Side-chain lessons from a minibinder against 8-oxo-dGTP diphosphatase

A tyrosine stood out at this site on the 8-oxo-dGTP diphosphatase of Pseudonocardiaceae, offering both an aromatic face and a hydroxyl group. It lay in a helical, largely hydrophobic stretch near the C terminus, close to a strand carrying two arginines. Every structure and binding outcome described here came from computation, with nothing measured.

Target sequence: MTTYTADLVVLAPRGGVPNLLLIERGKNPFANRWALPGGKVDSGETFTQAALRELVEETGVRVGYSALRRVGMYDEYGRDPRGRYVSTAFLVVLGEMPTAVAGDDAADVRWVPVTELDPVELDRLAFDHGRIVSDALAAWQVERAYLPHLGALITAVA

Starting minibinder sequence: SEEAEKEAYEAILEILKELPDVEPQIHFFGAVYSNAKSEEEQIAVVKLFAKAFKEYIKSPEDKEEIAEQMQDYFGDNEEFMKIFRKIMQ

Predicted starting complex, target first:
């Protein structure tokens, strides 16, 4: 049986520096490790619905449905020691940093400057979340590099 | 304009070549599609990316994965899905 989860890479600025939202896990596996907000997709939910619900439940942060952009699906065997877990990950880029408060199963929550997330720090995240963060940051860098110019070209086409 | 269309297509194609595989390529499509401000812009994005994907995509598996993920993006809009599939043929 495959378990499906949704996880979020949430970025917000502080002092011009993007910060990543992380929760401290309260339960095994990876108790006391930092992880992306997220969790199991409930019966009848889409991945997006699960992501939005888990974000609020674990961190109190609320974002709009249209703010989520898919990063990818993470299905490597063994990525979760509990069994066959497949995650869909999303990127959310906020214009300002909201207050986050640990809720439900999260023991703590914090915003971490991405400048502190070198490969060693990424590898210390729970599960394969370091890879998810790395992929999301790479995707975001491409967006920042190209979207303003390409957006203008698309407007000119239309 | 035709000049803008060529420039946009070439920019898209160049960016796809810099991305390492299908997942970031589809993500980039999603970002551009979500940035569109009108149905006319959405149509332009769909057409331009379909042409670029057709030009650049190497494998039948990647083509099918792209088509499957586009179904999720277009959702209710069957017309956009038809446009995309027609160009990708």
């Amino acid at each position: 049986m495959t378990t499906y989860t949704a996880d979020l890479v949430v970025l917000a600025p502080r002092g011009g520096v993007p910060n990543l939202l992380l929760i401290e896990r309260g339960k095994n596996p990876f108790a006391n490790r930092w992880a992306l907000p997220g969790g199991k997709v409930d019966s009848g939910e889409t991945f997006t619905q699960a992501a939005l619900r888990e974000l609020v439940e674990e961190t109190g942060v609320r974002v709009g449905y249209s703010a989520l952009r898919r990063v990818g699906m993470y299905d490597e065997y063994g990525r979760d020691p509990r069994g066959r877990y497949v995650s869909t990950a999303f990127l959310v880029v906020l214009g300002e940093m909201p207050t986050a408060v640990a809720g439900d199963d999260a023991a703590d929550v914090r915003w971490v400057p991405v400048t502190e997330l070198d490969p060693v720090e990424l590898d210390r995240l729970a599960f394969d979340h370091g890879r998810i963060v790395s992929d999301a940051l790479a995707a975001w860098q491409v967006e920042r590099a190209y979207l303003p110019h390409l957006g203008a070209l698309i407007t000119a086409v239309a | 304009s035709e000049e803008a269309e060529k420039e946009a297509y070439e920019a898209i194609l160049e960016i796809l070549k810099e991305l390492p595989d299908v997942e970031p390529q589809i993500h980039f499509f999603g970002a551009v599609y979500s940035n569109a401000k009108s149905e006319e812009e959405q149509i332009a994005v769909v057409k331009l990316f379909a042409k670029a994907f057709k030009e650049y995509i190497k494998s039948p598996e990647d083509k099918e994965e792209i088509a499957e993920q586009m179904q999720d993006y277009f959702g209710d809009n069957e017309e956009f899905m038809k446009i995309f599939r027609k160009i990708m043929q």

The binder was a helical chain of 89 residues. Its first helix lay along the target's Tyr146, Leu150, Leu153 and Val157. Its second ran from the target's Arg69 and Arg70 across Glu143 and Leu147. Its third met the target's tail around Ile154 and Thr155, and its fourth reached Arg70. All substitutions were made in the binder, and each mutant was compared with its parent, the best design up to that point.

1. E10D+V45T+Y56V improved predicted binding. Binder positions 10 and 56 had no lasting contact with the target before or after. In helix 3, Val45 had rested against the target's Ile154, which the more polar threonine only grazed. Elsewhere, the binder's Glu5 reached target Val157 and its Phe49 reached Leu150, while its Ala8 left Leu153. A small change in seating may have helped, but no one substitution could be credited. This mutant became the parent.

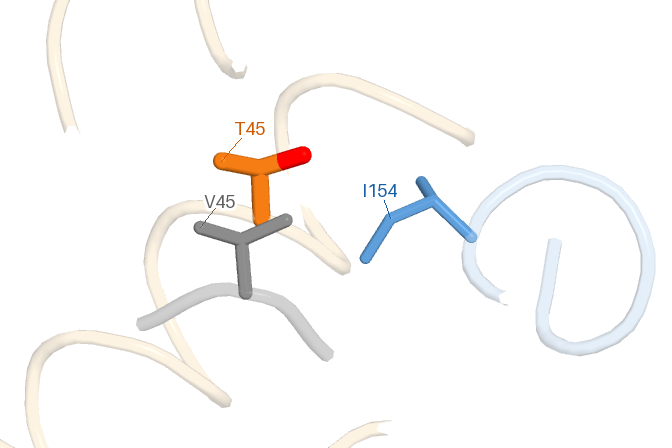
V45T beside the target's Ile154, with the old side chain in gray, the new one in orange and the target in blue. Dashes in these pictures mark polar contacts in a single prediction; only those that persist from model to model count as bonds in the text.

2. For A31M, the predicted effect was strongly negative. The binder's Ala31, in helix 2, had sat against the target's Glu143, and with methionine there the complex could not be modelled with confidence. Alanine lets a helix approach its partner closely, so a likely reading is that the longer side chain had no room. The parent was retained.

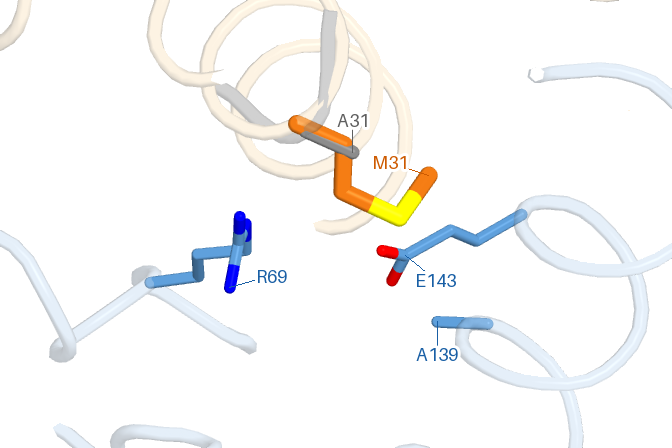
A31M with the target's Arg69, Ala139 and Glu143.

3. Predicted binding was reduced by I15V+E23Q+S34D. In helix 1, Val15 kept the isoleucine's contact with target Tyr146 and added Val142. In helix 2, neutral Gln23 gave up the glutamate's salt bridge to target Arg70, instead lying against Gly72 and Tyr74 and hydrogen bonding to the Met73 backbone. Binder position 34 only brushed target Arg69, whether serine or aspartate. The binder also lost the hydrogen bond from its Glu18 to target Tyr146, along with the new contacts of its Glu5 and Phe49. The cause could not be isolated, and none of the substitutions was kept.

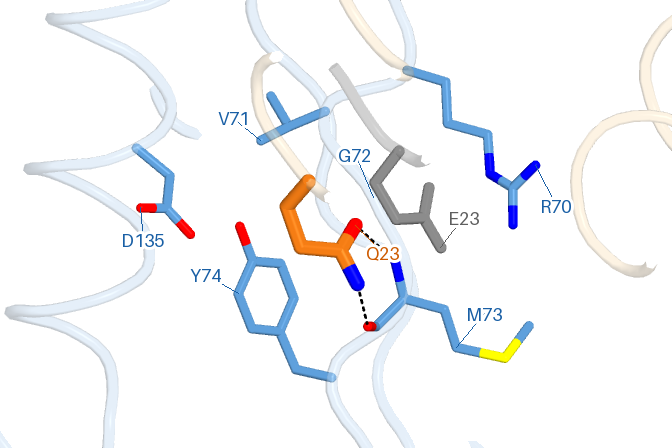
E23Q among the target's Arg70, Gly72, Met73 and Tyr74.

4. H27N+S34D was expected to be a much weaker binder. His27, in helix 2, had nestled among the target's Arg69, Leu91, Ala139 and Glu143, with hydrogen bonds to Glu143 and the Arg70 backbone. The smaller asparagine made only glancing contact with Arg70, Val71 and Ala139. The binder's Asp34 had no steady partner, and its Glu18 again lost the bond to target Tyr146. Either substitution, or the pair, could have been responsible. The parent stayed.

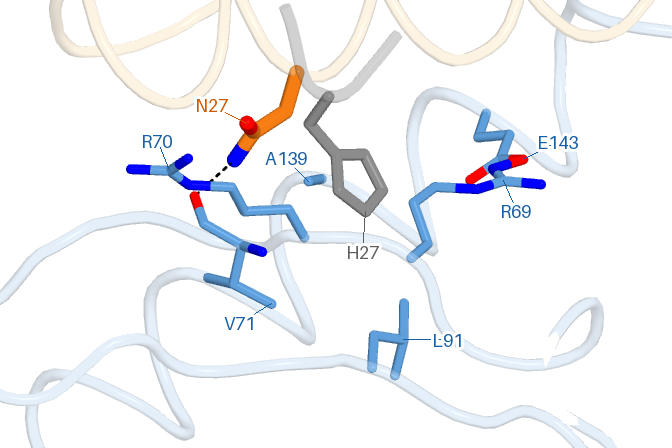
H27N with the target's Arg69, Arg70, Val71, Leu91, Ala139 and Glu143.

5. With I15V+H27N, predicted binding was improved. The binder's Val15 stayed against target Tyr146. Its Asn27 lacked the histidine's wider contacts but this time preserved the hydrogen bond to the target's Arg70 backbone, a job well suited to an amide. The binder's Gln69 lost a hydrogen bond to Arg70, so the contacts did not account for the gain. Each substitution had already appeared in an unfavorable mutant alongside S34D. That cast suspicion on the aspartate, a poor helix former, although it was never tested alone. I15V and H27N were carried forward.

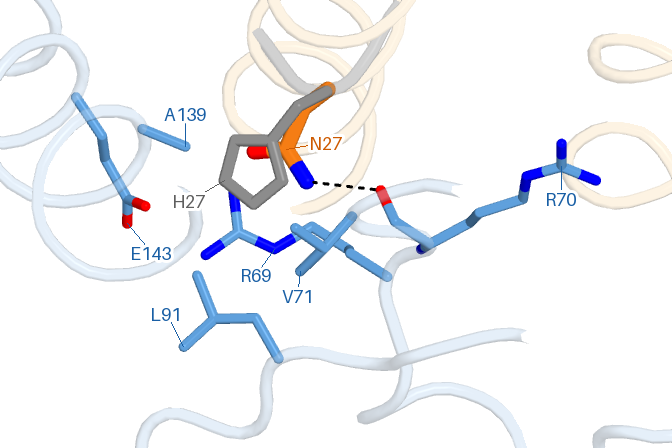
H27N near the target's Arg69, Arg70, Leu91 and Glu143.

6. The predicted effect of E7D+V15A+E41Y was sharply negative. The binder's shortened Asp7 and Ala15 still touched target Leu153 and Tyr146, respectively. In helix 3, Glu41 had stretched along the target's Ile154, Thr155 and Ala158 and hydrogen bonded to Thr155. Tyrosine stayed against Ile154 and Thr155 but lost both the bond and Ala158. The binder's Asn35 also left target Leu147, and its Gln69 left Arg70. A rigid ring may have been a poor replacement for flexible glutamate, though the trimming of helix 1 could have mattered too. The mutant was dropped.

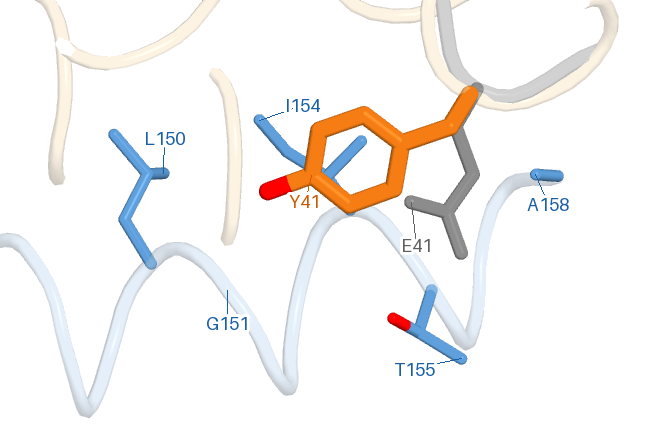
E41Y with the target's Ile154, Thr155 and Ala158, the old binder laid onto the new pose.

7. E23Q+F28M+A67L+G75I was expected to be a stronger binder. In helix 2, Phe28 had covered the target's Val142, Tyr146 and Leu150. Methionine held Tyr146 and Leu150 and exchanged Val142 for Glu143 and Leu147, perhaps because a flexible chain could follow the helical surface. Ile75, in a binder loop, met target Tyr65, where glycine had offered nothing, while Leu67 in helix 4 stayed clear of the target. The binder's Gln23 only skimmed target Arg70, showing that the salt bridge was dispensable in this combination. Its Val15 also gained target Leu150 as its Ile12 lost that contact. The four substitutions shared the credit and entered the parent together.

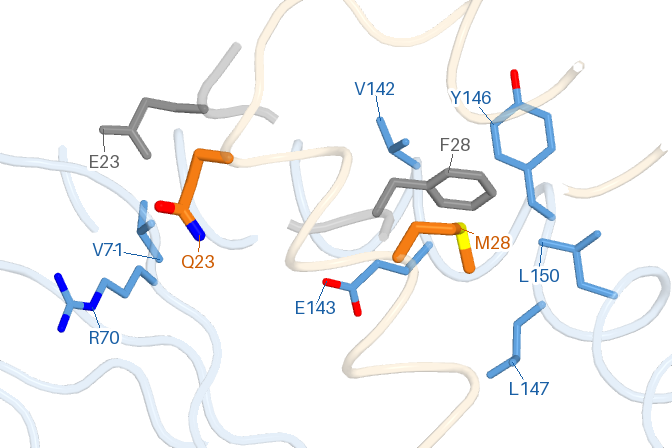
F28M and E23Q with the target's Arg70, Val142, Glu143, Tyr146, Leu147 and Leu150.

8. V32M+Y33R reduced predicted binding. In helix 2, Met32 retained the valine's contacts with target Leu147 and Leu150 and extended to Ile154. Next to it, Tyr33 had leaned on target Ser66, which arginine scarcely reached. The binder's Ala31 lost target Leu147, and its Tyr73 lost a hydrogen bond to the Leu68 backbone. Crowding at position 32 or removal of the ring at 33 might have outweighed the added hydrophobic contact. Neither substitution was adopted.

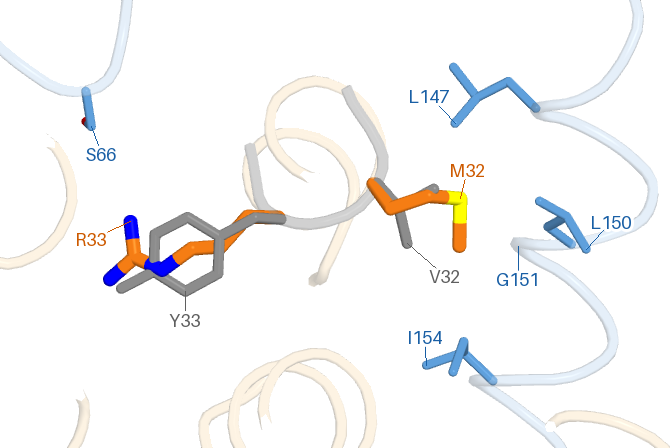
V32M and Y33R with the target's Ser66, Leu147, Leu150 and Ile154.

9. For A31L+E41D, predicted binding was greatly reduced. The binder's Leu31 reached well beyond the alanine's footprint, touching the target's Arg69, Val71, Leu91, Ala139, Trp140 and Glu143 and making a backbone hydrogen bond with Arg69. Yet Leu31, Met28 and Val32 of the binder were all now out of contact with target Leu147, suggesting that the extra bulk had displaced helix 2. The shorter Asp41 kept the hydrogen bond to target Thr155 but lost Ile154 and Ala158, which may have added to the cost. The parent was kept.

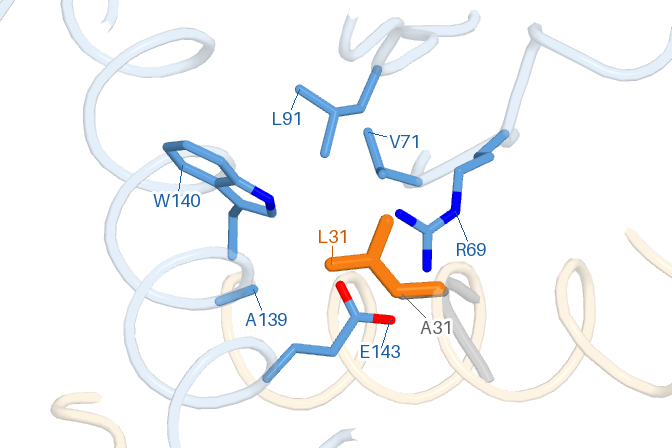
A31L among the target's Arg69, Val71, Leu91, Ala139, Trp140 and Glu143, the old binder laid onto the new pose.

10. Y73F had a positive predicted effect. In helix 4, Tyr73 had lain against the target's Ser66 and hydrogen bonded to the Leu68 backbone. Phenylalanine kept only the Ser66 contact. The binder's Ala31 also left target Leu147, and its Asp72 left Thr48. The gain belonged to this single substitution, but the contacts did not explain it. One possibility is that the hydroxyl cost more to strip of water than it repaid in bonding. This mutant became the parent.

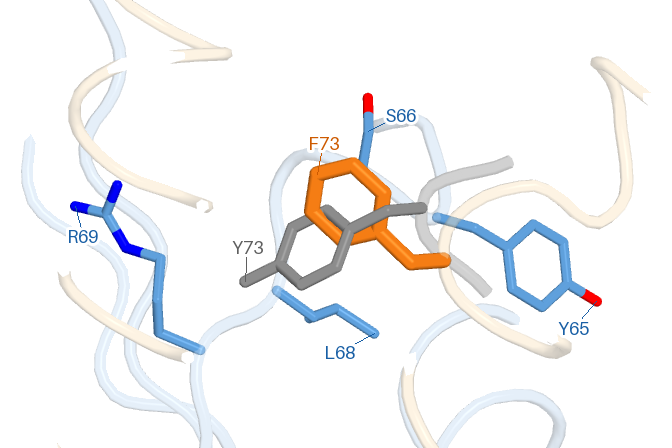
Y73F with the target's Tyr65, Ser66, Leu68 and Arg69.

11. M28I left predicted binding essentially unchanged. Like methionine, the binder's Ile28 touched target Glu143 and Tyr146, but it picked up Val142 in place of Leu147 and Leu150. The binder's Asp72 also returned to target Thr48. Position 28 therefore seemed to accept hydrophobic side chains of different shapes. The parent kept its methionine.

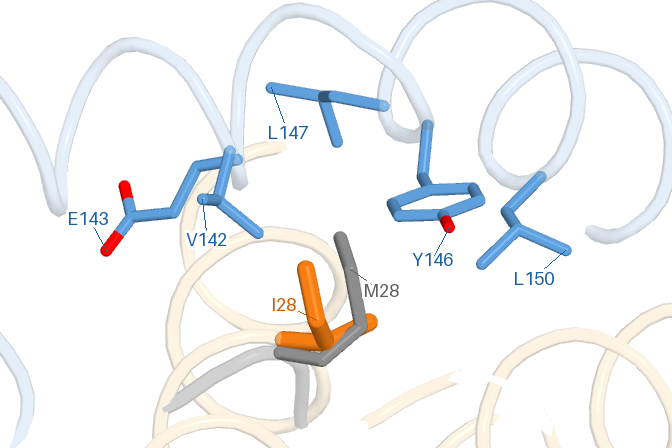
M28I with the target's Val142, Glu143, Tyr146, Leu147 and Leu150.

12. The predicted effect of E40D+Q69L+F73Y was strongly negative. Binder position 40, in helix 3, remained at the fringe of target Ala158. In helix 4, Leu69 still met target Arg70 and Tyr73 still met Ser66, without recovering its earlier backbone hydrogen bond. Restoring the hydroxyl undid a favorable substitution, and leucine offered the arginine no polar partner. These were only plausible causes, since the nearly identical contacts did not explain so large a drop. The mutant was set aside.

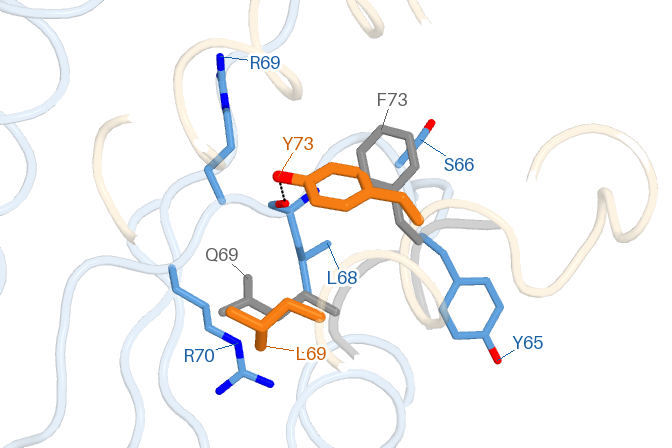
F73Y and Q69L with the target's Tyr65, Ser66, Leu68, Arg69 and Arg70.

13. A8R was expected to be a weaker binder. In helix 1, Ala8 had touched the target's Leu153, and arginine spread over Leu153, Ile154 and Val157. The binder's Glu5 and Ala44 both lost Val157, although its Asp72 gained contacts with target Thr46 and Thr48, including a hydrogen bond to Thr46. The long, charged side chain probably suited this nonpolar patch poorly and crowded out its neighbors. Alanine was retained.

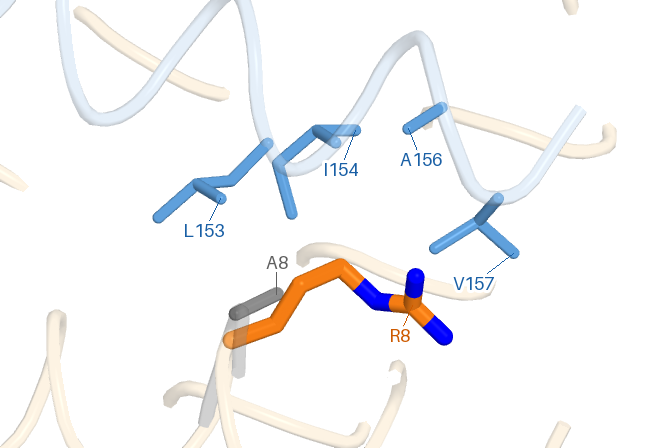
A8R with the target's Leu153, Ile154, Ala156 and Val157.

14. G30L+E40Y+F73L greatly reduced predicted binding. No reliable pose emerged, so the new contacts could not be read. In the parent, the binder's Gly30 had been just within reach of target Arg69, its Glu40 had grazed Ala158, and its Phe73 had rested on Ser66. Leucine at 30 may have overfilled the space beside helix 2, but the ring added at 40 and the ring removed at 73 were also candidates. The parent stayed.

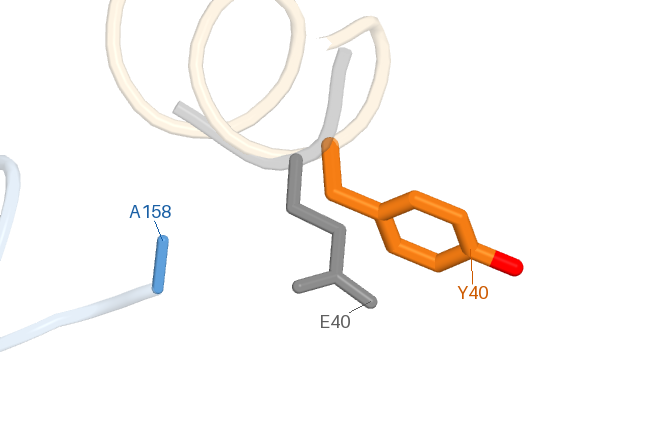
E40Y near the target's Ala158, with the mutant laid onto the earlier design's pose.

15. With E18I+A31F+D72N, the predicted effect was heavily negative. In helix 1, Ile18 traded the glutamate's hydrogen bond to target Tyr146 for nonpolar contact with Val142 and Tyr146. The binder's Phe31 added target Arg69 and Leu147 to Glu143, while its Asn72 lost the aspartate's faint contacts with Thr46, Thr48 and Tyr65. Meanwhile, the binder's Met28 came away from target Tyr146 and Leu147, and its Asn27 from Arg69. This again fitted the idea that bulk at position 31 unseated helix 2, though the other substitutions could have contributed. None was carried forward.

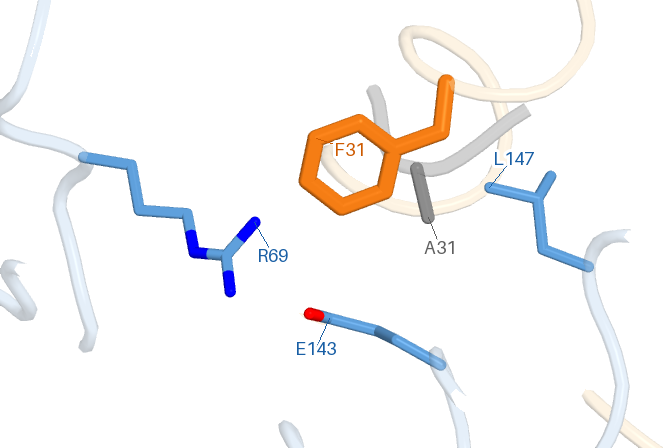
A31F with the target's Arg69, Glu143 and Leu147.

The best design overall was mutant 10, carrying E10D+I15V+E23Q+H27N+F28M+V45T+Y56V+A67L+Y73F+G75I. Its interface was modelled with confidence, and it was expected to be a much stronger binder than the starting design.

Final minibinder sequence: SEEAEKEAYDAILEVLKELPDVQPQINMFGAVYSNAKSEEEQIATVKLFAKAFKEVIKSPEDKEEILEQMQDFFIDNEEFMKIFRKIMQ

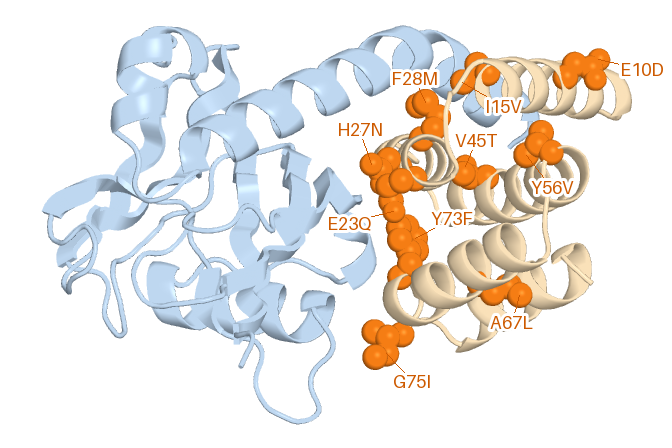
The whole final complex, with the target in pale blue, the binder in pale orange and the side chains that differ from the start as orange spheres.

The predictions favored a binder that covered the target's Tyr146, Leu147 and Leu150 with medium-sized hydrophobic side chains: valine at binder positions 15 and 32, and methionine or isoleucine at 28. They favored alanine at 31, against target Glu143, and at 8, against Leu153. At the opposite side of the site, phenylalanine was preferred to tyrosine at binder position 73, beside target Ser66. Less firmly, because they were never changed alone, Tyr33 and Ile75 of the binder suited the target's Ser66 and Tyr65.

The favored design also placed polar side chains around this core. The binder's Glu18 bonded to target Tyr146, Asn27 to the Arg70 backbone and Ser34 to the Ser66 backbone, while Glu41 bonded to Thr155 and lay along Ile154. A salt bridge to target Arg70 was not required. The predictions argued most clearly against enlarging binder position 31 or putting arginine at 8 and, on evidence from combined substitutions only, against aspartate at 34 or replacing Glu41. They did not reward a side chain simply for touching more of the target, particularly when its neighbors lost their hold.